# Reading a binder one mutation at a time: a minibinder on a TOBE domain

The target is a TOBE domain-containing protein from *Rhizobium rhizolycopersici*; TOBE domains are small folds often found in the ATP-binding subunits of ABC transporters.

Target sequence: ANLFVAQFIGSPAMNILEGKVVGKSEGVVHLMLECGAALDVSADRGALSVGERISIGIRPENTQITPSGESGPVLTGTVDFVEHLGEVQILYVDMAGSAQKYLIKTVDDKAYARMDPVRFTVRTNDIHLFDAKGRSIAGRILEAHALTQ

The binder is a 69-residue helical minibinder.

Starting binder sequence: RKDLADWLNRFAGRYEDDKVGLAQPLILMARMSKEDQSDTAKFLRQRLIEIAKAAGDEKLYDEVLRILN

The predicted pose of the binder on its target:
Amino acid sequence: ANLFVAQFIGSPAMNILEGKVVGKSEGVVHLMLECGAALDVSADRGALSVGERISIGIRPENTQITPSGESGPVLTGTVDFVEHLGEVQILYVDMAGSAQKYLIKTVDDKAYARMDPVRFTVRTNDIHLFDAKGRSIAGRILEAHALTQ
Amino acid sequence: RKDLADWLNRFAGRYEDDKVGLAQPLILMARMSKEDQSDTAKFLRQRLIEIAKAAGDEKLYDEVLRILN
């Protein structure tokens, strides 16, 4: 699959976050995302170069809203609005470094409102990687580093 | 190289009013780039030092230098 196909599969569409390769070590590629989070990826070193643009994809249903105080790699944003679809809520979230809204699909019964801060996470196995040409990258996320605030 | 410089300037610019928030991503990039021997990584490290100095936070600047030296 590629970035274009991934953006059209699912309902709602996969979230795309942009970043850059900032370094390589033995067997590891280091990524910094526009939002300030960082990822270490086990990937073919020859496929990526420092300075190269990288995108990650996260499906809205694979995003989990993190309770306050939980440790680990966490992303943050601000709720712009909420779409209610019966038992499902879709949050449209503003994030640093992105013009696109980040979508979170959740089934919890909490009331979310515009301007609410939200903290969320995703399992590393649910993160998809794409190179600058939009091609899927074979690799595994070894570690995620998020801003602790 | 120009593209990376522009990206770094935009990245740092998002923290113009939050220099404490700049510290962690800058330190992370320093650590992640320090062992890469490519010319682009060397350029990146020099830009990180310049950004840390411009931020005016002596502790951040010293920490970035410590990581990269």

Every structure here is a computer model, and every verdict on binding is calculated from how confidently a structure prediction model views the interface; nothing has been measured.

In the starting model, helices 1 and 2 supply most of the contacts. On helix 1, the binder's W7 and F11 lie against the target's M32 and E34, and W7 also hydrogen-bonds to E34. R14 forms a salt bridge with that same glutamate, D3 forms one with the target's K20, and L4 rests on G51. On helix 2, the binder's L28, M29 and M32 cover an oily patch that includes the target's V22 and M32, while Q24 and P25 meet L147 near the target's C-terminus. Beyond them, D36 in a loop hydrogen-bonds to the backbone of K24, and T40, A41 and L44 on helix 3 touch V50 and V22.

Each mutant below is built from the parent, meaning the best design so far. When a mutant improves on the parent, it becomes the next one.

## 1. L28I/M32E/S33L/A41T

Three mutations fall on helix 2 and one, A41T, on helix 3. Put simply, L28I/M32E/S33L/A41T is predicted to make this binder stick to the target far less tightly, so the parent stays. In the parent, the binder's M32 nestles among the target's V22, H30, M32 and A38, L28 touches M32 and H145, and A41 touches V50. The mutant has no reliably modelled pose, so its new contacts cannot be read. A likely contributor is M32E, which puts a negative charge into a mostly oily patch, but four mutations arrive together and none can be singled out.

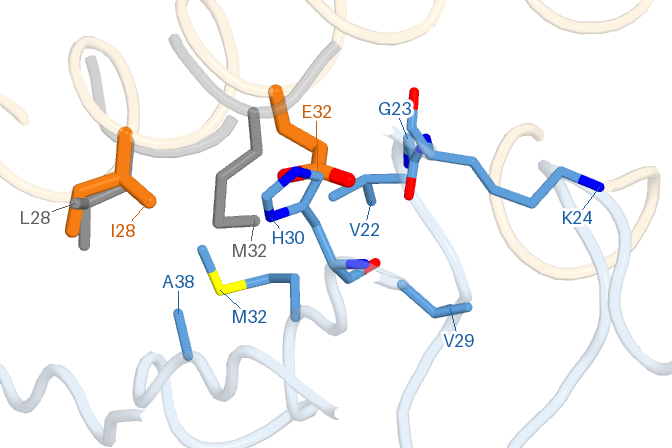
Close-up of M32E and L28I laid onto the parent's pose, with old side chains in gray, new ones in orange and target residues such as V22, H30, M32 and A38 in blue. Each close-up shows one of several predicted models, with close polar atoms joined by dashes; a bond that most other predictions lack is treated as absent in the text.

## 2. L4M/F11Y

Both mutations sit on helix 1. Against the target, L4M/F11Y makes for a much worse binder, by prediction, and the parent is kept. In the parent, L4 rests on the target's G51, and F11 lies against M32, E34 and G36. The model cannot place the mutant with any confidence. Both replacements are conservative in size, which makes the size of the drop instructive. Tyrosine keeps the aromatic ring but adds a polar hydroxyl, which may fit poorly where F11 sits; the leucine-to-methionine change could matter too.

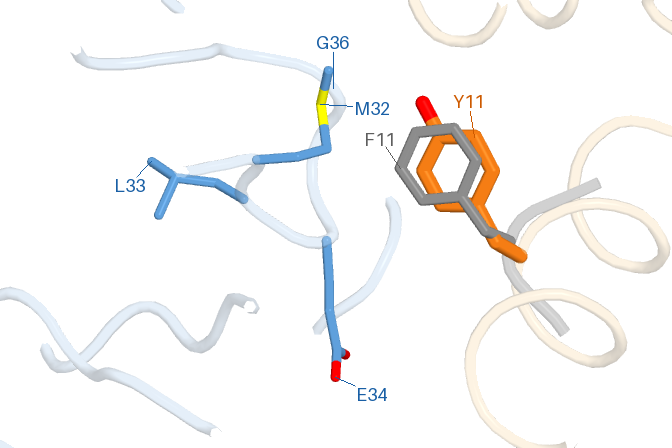
Close-up of F11Y beside the target's M32, L33, E34 and G36.

## 3. W7I/Q24W/L28V/A41E

This mutant changes one residue on helix 1, two on helix 2 and one on helix 3. The W7I/Q24W/L28V/A41E variant is predicted to engage the target far less strongly than the parent does, and it is dropped. W7 covers the target's K20, M32 and E34 and hydrogen-bonds to E34, while Q24 touches L147 and hydrogen-bonds to the backbone of T148. No trustworthy pose comes back to show what replaces these contacts. One plausible cost is at position 7, since isoleucine is smaller than tryptophan and its side chain cannot hydrogen-bond. The other three mutations may share the blame.

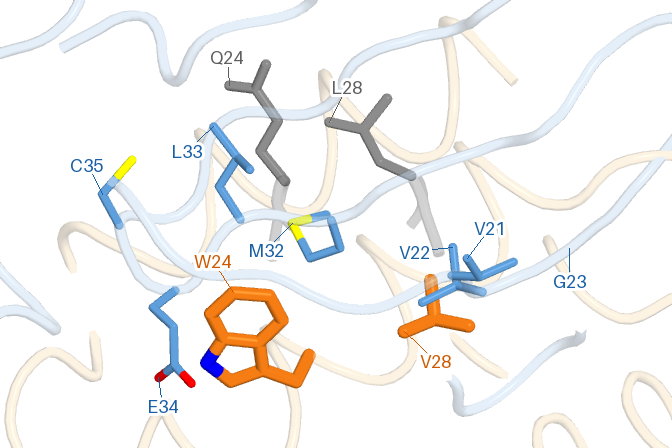
Close-up of Q24W and L28V laid onto the parent's pose, near the target's V22, M32, L33 and E34.

## 4. F11Y/R14K/D36E/A41L

Here F11Y returns, joined by R14K on helix 1, D36E in the loop and A41L on helix 3. Predicted binding to the target, given F11Y/R14K/D36E/A41L, drops sharply, and the parent stands. R14 pairs with the target's E34, also hydrogen-bonding to its backbone, and D36 hydrogen-bonds to the backbone of K24. With the mutant's pose unresolved, the fate of these contacts is unknown. Lysine at 14 and glutamate at 36 both preserve charge, so a simple loss of charge does not explain the result. F11Y has now appeared in two large losses, which is suggestive but not proof.

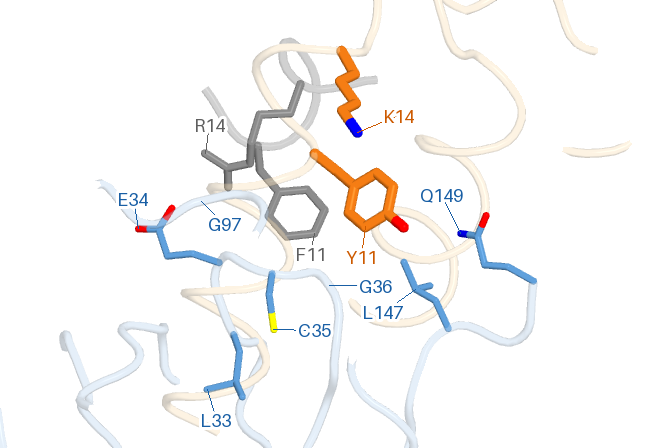
Close-up of F11Y and R14K laid onto the parent's pose, near the target's E34, G36, G97 and L147.

## 5. P25R/T40D

P25R is on helix 2 and T40D on helix 3. After P25R/T40D, the binder is predicted to hold on to the target more tightly than the parent does, and this mutant becomes the new parent. P25 only touched the target's L147. In its place, R25 lies against M32 and G36 and hydrogen-bonds to the backbone of G36. D40 keeps the contact with V50 that T40 had. Nearby, L28 gives up the target's M32 and gains L147, while F11 loses E34 and Q24 loses L147. The gain plausibly owes something to arginine's long, polar side chain, which can hydrogen-bond where proline's cannot, though T40D came with it.

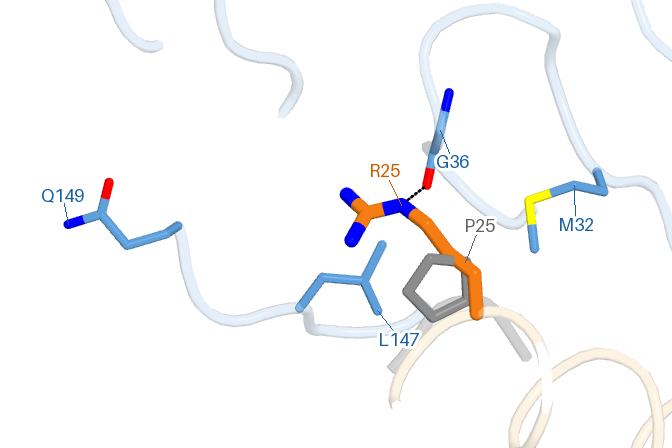
Close-up of P25R with the target's M32, G36, L147 and Q149.

## 6. F11A/M29I

One mutation is on helix 1, the other on helix 2. Put simply, F11A/M29I is expected to make this binder stick to the target much less tightly, so the parent carries on. In the parent, F11 covers the target's M32 and G36, and M29 covers V22 and M32, so both residues help to bury the target's methionine. The mutant's pose is too uncertain to interpret. Alanine removes nearly all of phenylalanine's bulk, which probably leaves M32 less well covered. M29I is a milder change, but its own effect stays unknown.

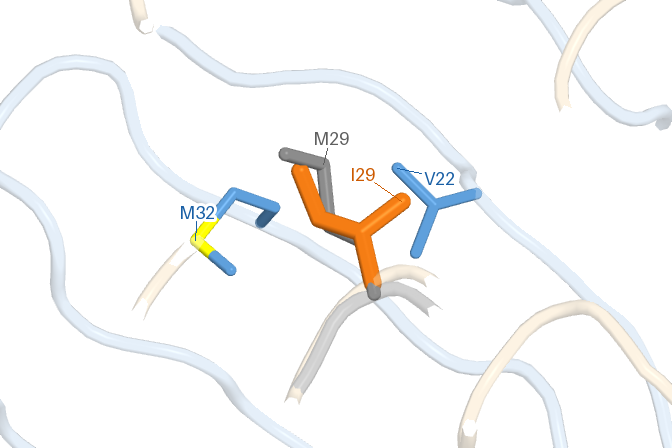
Close-up of M29I beside the target's V22 and M32.

## 7. D18N/K59E

D18N lies in the loop between helices 1 and 2, and K59E on helix 4. Against the target, D18N/K59E makes for a better binder, the model predicts, and it replaces the parent. Neither original residue has a steady contact with the target. N18 now comes just within reach of the target's Q149, while E59 still touches nothing. The clearer changes are in neighbors that were not mutated: Q24 and R25 each gain a hydrogen bond to the backbone of Q149. Swapping aspartate for neutral asparagine may make this end of the interface easier to settle, but the contacts do not show what, if anything, K59E contributes.

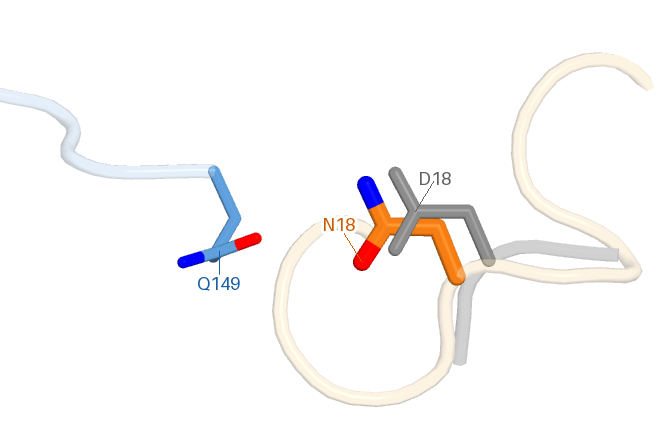
Close-up of D18N beside the target's Q149.

## 8. R14M/Y15K/L28I/M32E

Two mutations fall on helix 1 and two on helix 2. The R14M/Y15K/L28I/M32E variant is predicted to engage the target far less strongly than the parent does, and it goes no further. R14 holds the target's E34 through a salt bridge and also touches G97. The binder's M32 sits against V22 and H30, L28 against H145 and L147, and Y15 only grazes the target. The model offers no dependable pose for the mutant. Methionine at 14 has no charge to pair with E34, a probable cost, but M32E and L28I also featured in an earlier large loss, so the causes remain tangled.

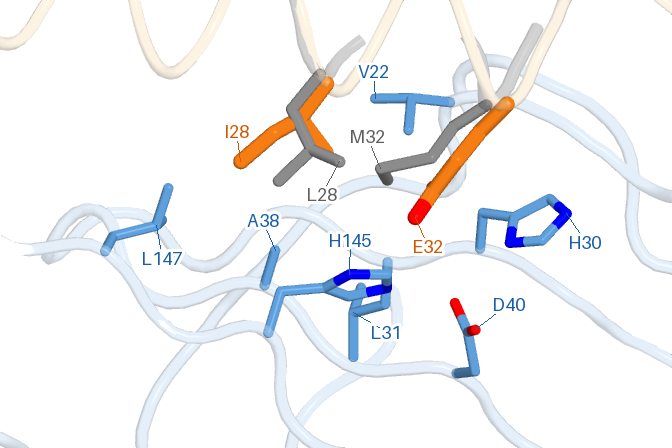
Close-up of M32E and L28I laid onto the parent's pose, near the target's V22, H30, H145 and L147.

## 9. M32T/S33E

These mutations are neighbors on helix 2. Predicted binding to the target, given M32T/S33E, falls by a wide margin, leaving the parent in place. In the parent, the binder's M32 lies against the target's V22 and H30, while S33 makes only slight contact with V22 and G23. Once more, the mutant's pose is unresolved. Threonine is both shorter and more polar than methionine, so it probably covers V22 less well. S33E adds a charge next door and could also contribute.

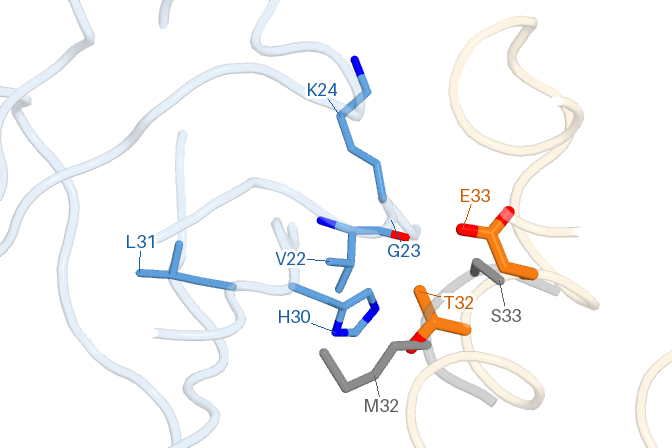
Close-up of M32T and S33E laid onto the parent's pose, near the target's V22, G23, K24 and H30.

## 10. F11R/L28M

F11R is on helix 1 and L28M on helix 2. After F11R/L28M, the binder is predicted to hold on to the target far more loosely than the parent does, so it is set aside. This time the new contacts are visible. R11 forms a salt bridge with the target's E34 and hydrogen-bonds to its backbone, but F11's contacts with M32 and G36 are gone. M28 trades L147 for the target's M32. Elsewhere, R14 loses G97, and both Q24 and R25 lose their hydrogen bonds to the backbone of Q149. R14 already pairs with E34, so a second positive charge there probably adds too little to repay the lost oily contact.

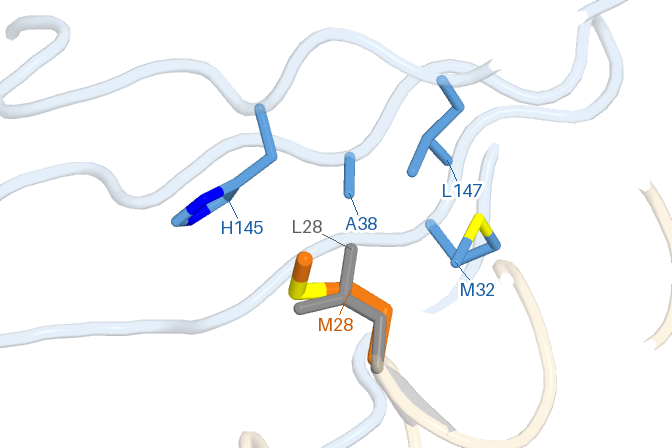
Close-up of L28M with the target's M32, A38, H145 and L147.

## 11. R25K/A41G

R25K is on helix 2 and A41G on helix 3. Put simply, R25K/A41G is predicted to make this binder stick to the target less tightly; the drop is plain rather than large, and the parent remains. R25 touches the target's M32, G36 and L147 and hydrogen-bonds to the backbone of G36 and Q149. K25 keeps G36 and L147 but loses M32 and both hydrogen bonds, and Q24 loses its own bond to Q149. Position 41 makes the same faint contact with V50 as before. Lysine matches arginine's charge but has fewer hydrogen-bonding groups, a likely part of the cost.

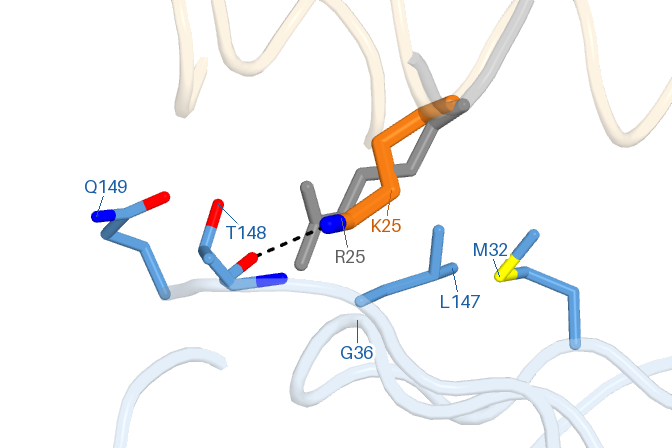
Close-up of R25K with the target's M32, G36, L147, T148 and Q149.

## 12. K2E/D17N/V20E/R47Q

These mutations are spread over helix 1, the following loop, helix 2 and helix 3. Against the target, K2E/D17N/V20E/R47Q makes for a better binder, again by prediction, and it becomes the parent. Positions 2, 17 and 47 have no steady contact before or after. V20 lay against the target's Q149, whereas E20 only brushes T148. Around it, N18 gains a hydrogen bond to the backbone of Q149, Q24 gains contact with T148, and R25 shifts one hydrogen bond from the backbone of Q149 to that of T148. These are rearrangements more than clear additions, so the contacts do not fully explain the gain.

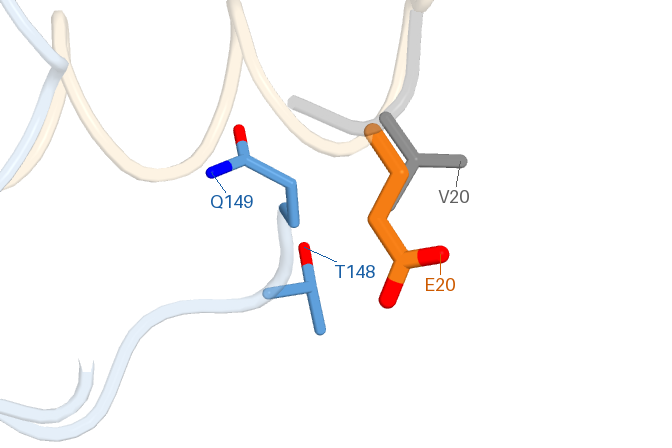
Close-up of V20E beside the target's T148 and Q149.

## 13. D36R/L44V

D36R is in the loop before helix 3, and L44V is on that helix. The D36R/L44V variant is predicted to engage the target far less strongly than the parent does, and the parent is retained. D36 hydrogen-bonds to the backbone of the target's K24, and L44 sits against V22 and V50. The mutant yields no pose worth reading. Arginine at 36 would bring a positive charge close to K24, which is also positive, so repulsion is a reasonable suspicion. Valine's smaller side chain at 44 may add to the loss.

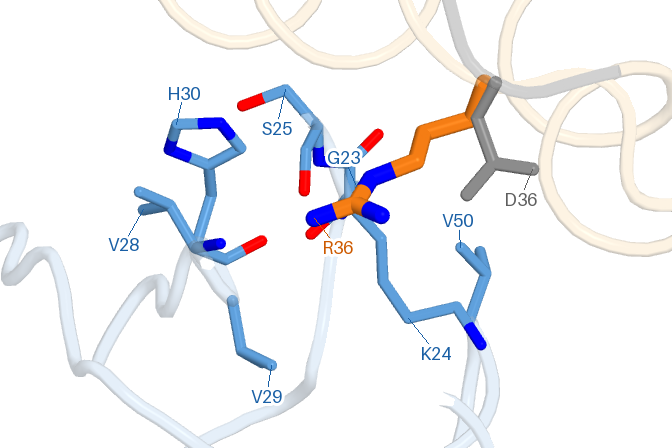
Close-up of D36R laid onto the parent's pose, near the target's G23, K24, H30 and V50.

## 14. W7A/D36N

This mutant pairs a helix 1 mutation with one in the loop before helix 3. Predicted binding to the target, given W7A/D36N, drops steeply, and the parent is unchanged. W7 covers the target's K20, M32 and E34 and hydrogen-bonds to E34, while D36 hydrogen-bonds to the backbone of K24. No confident model shows what remains of either contact. Alanine is far smaller than tryptophan and cannot hydrogen-bond through its side chain, so W7A probably costs a good deal. D36N could also weaken the hold near K24 by removing a charge.

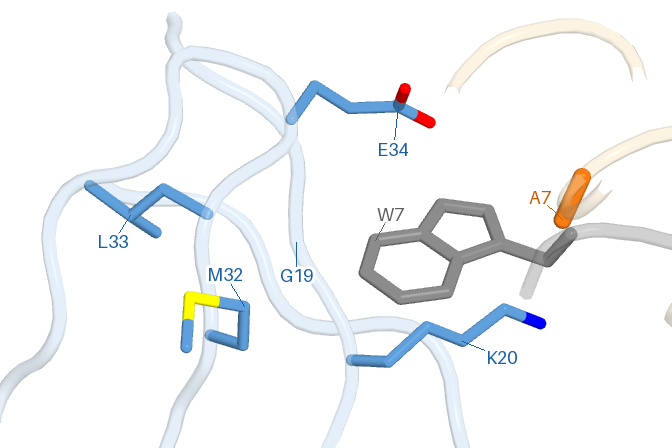
Close-up of W7A laid onto the parent's pose, near the target's K20, M32 and E34.

## 15. L4M/E20D/R25W/A41V

The mutations touch helix 1, helix 2 twice, and helix 3. After L4M/E20D/R25W/A41V, the binder is predicted to hold on to the target far more loosely than the parent does, and it is not carried forward. Several contacts actually grow: M4 adds V50 to G51, V41 settles against V50, and W7 reaches V22. But W25, though still against the target's M32 and L147, loses G36 and the hydrogen bonds to the backbone of G36 and T148. N18 also loses its bond to Q149, and D20 has no steady contact. Tryptophan is large but lacks arginine's charge and most of its hydrogen-bonding capacity, which may outweigh the added oily contact.

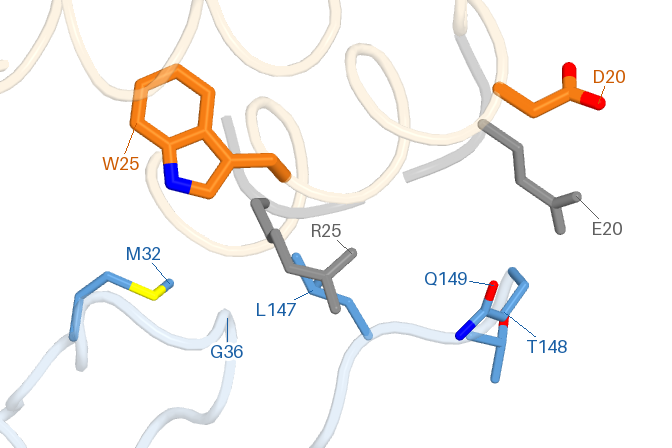
Close-up of R25W and E20D with the target's M32, G36, L147, T148 and Q149.

## 16. F11L/E20Y/S33L/L44Y

One mutation is on helix 1, two are on helix 2 and one is on helix 3. Put simply, F11L/E20Y/S33L/L44Y is predicted to make this binder stick to the target much less tightly, so the parent holds its place. F11 covers the target's M32 and G36, L44 covers V22 and V50, and E20 and S33 make only slight contact. The mutant's own contacts cannot be read from an uncertain pose. Leucine is oily but lacks phenylalanine's flat aromatic ring, which may matter at position 11. With three other changes present, that remains a guess.

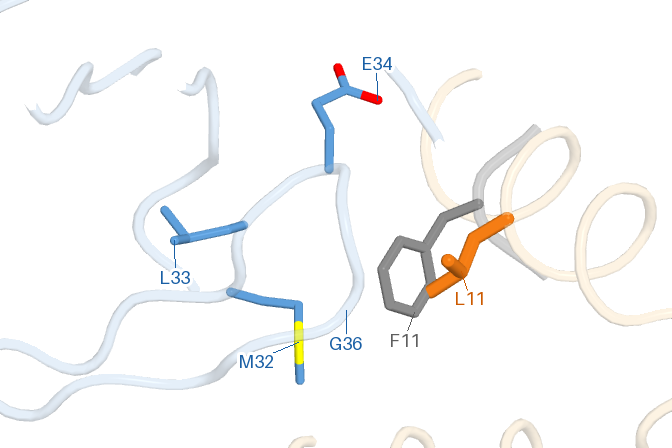
Close-up of F11L laid onto the parent's pose, near the target's M32, L33, E34 and G36.

## 17. E20I/R25I

Both mutations are on helix 2. Against the target, E20I/R25I makes for a far worse binder, according to the model, and the parent is kept. I25 retains only L147 out of R25's contacts, losing the target's M32 and G36 and the hydrogen bonds to the backbone of G36 and T148. I20 merely grazes Q149. Q24 and N18 lose their backbone hydrogen bonds as well, while F11, Y15 and Q24 gain some contact with E34 or L147. Isoleucine's side chain cannot hydrogen-bond, which probably explains part of the drop.

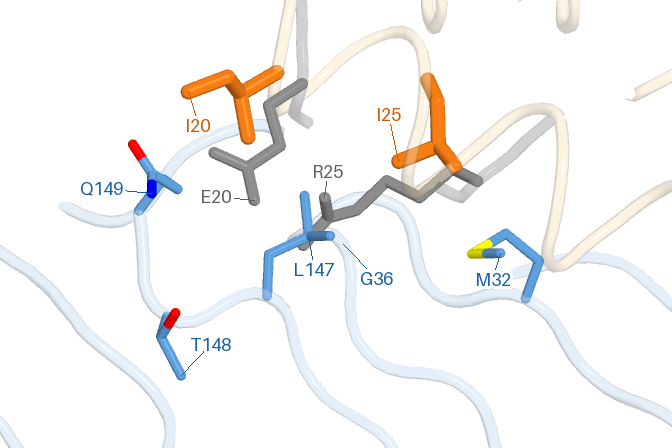
Close-up of R25I and E20I with the target's M32, G36, L147, T148 and Q149.

## The final design

The best design overall is the mutant from trial 12. It differs from the start by K2E, D17N, D18N, V20E, P25R, T40D, R47Q and K59E, and it is predicted to bind far better than the starting design, with a confidently modelled interface.

Final binder sequence: REDLADWLNRFAGRYENNKEGLAQRLILMARMSKEDQSDDAKFLRQQLIEIAKAAGDEELYDEVLRILN

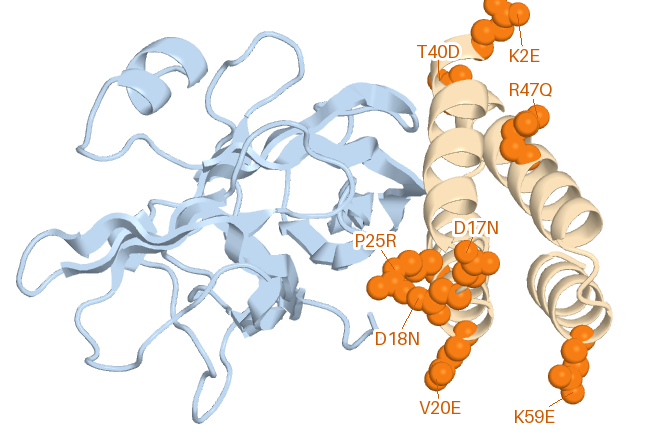
The whole final complex, with the target in pale blue, the binder in pale orange and the side chains that differ from the start as orange spheres.

## What this target wants from a binder

The predictions favor a large, oily core on helices 1 and 2. The binder's W7, F11, M29 and M32 cover the target's M32, V22 and their neighbors, while L28 sits against H145 and L147. Every replacement tried at these positions belongs to a mutant with a large predicted loss. At F11, tyrosine, leucine, alanine and arginine all fare badly, so an aromatic side chain without a polar group looks like the safest choice. At the binder's M32, glutamate and threonine both do, so charged or small polar groups are best avoided. L44 seems to want to stay leucine, since valine and tyrosine also appear only in losses.

Around that core, charge needs to match. R14 suits the target's acidic E34, and D36 suits the surroundings of K24. Even the charge-preserving swaps R14K and D36E appear in a losing mutant, though always in company.

Near the target's C-terminus, the predictions favor side chains that hydrogen-bond to the backbone: R25 to G36 and T148, Q24 to T148 and N18 to Q149. Arginine at 25 has the broadest support, because it arrived with a gain and lysine, tryptophan and isoleucine all came with losses. Small A41 is also best left alone: five replacements, from glycine to leucine, all came with losses.

One caution applies throughout. Every mutant combined at least two mutations, so these are patterns across mixtures, not isolated effects. The helpful surface changes, several of them far from any contact, are the least explained of all.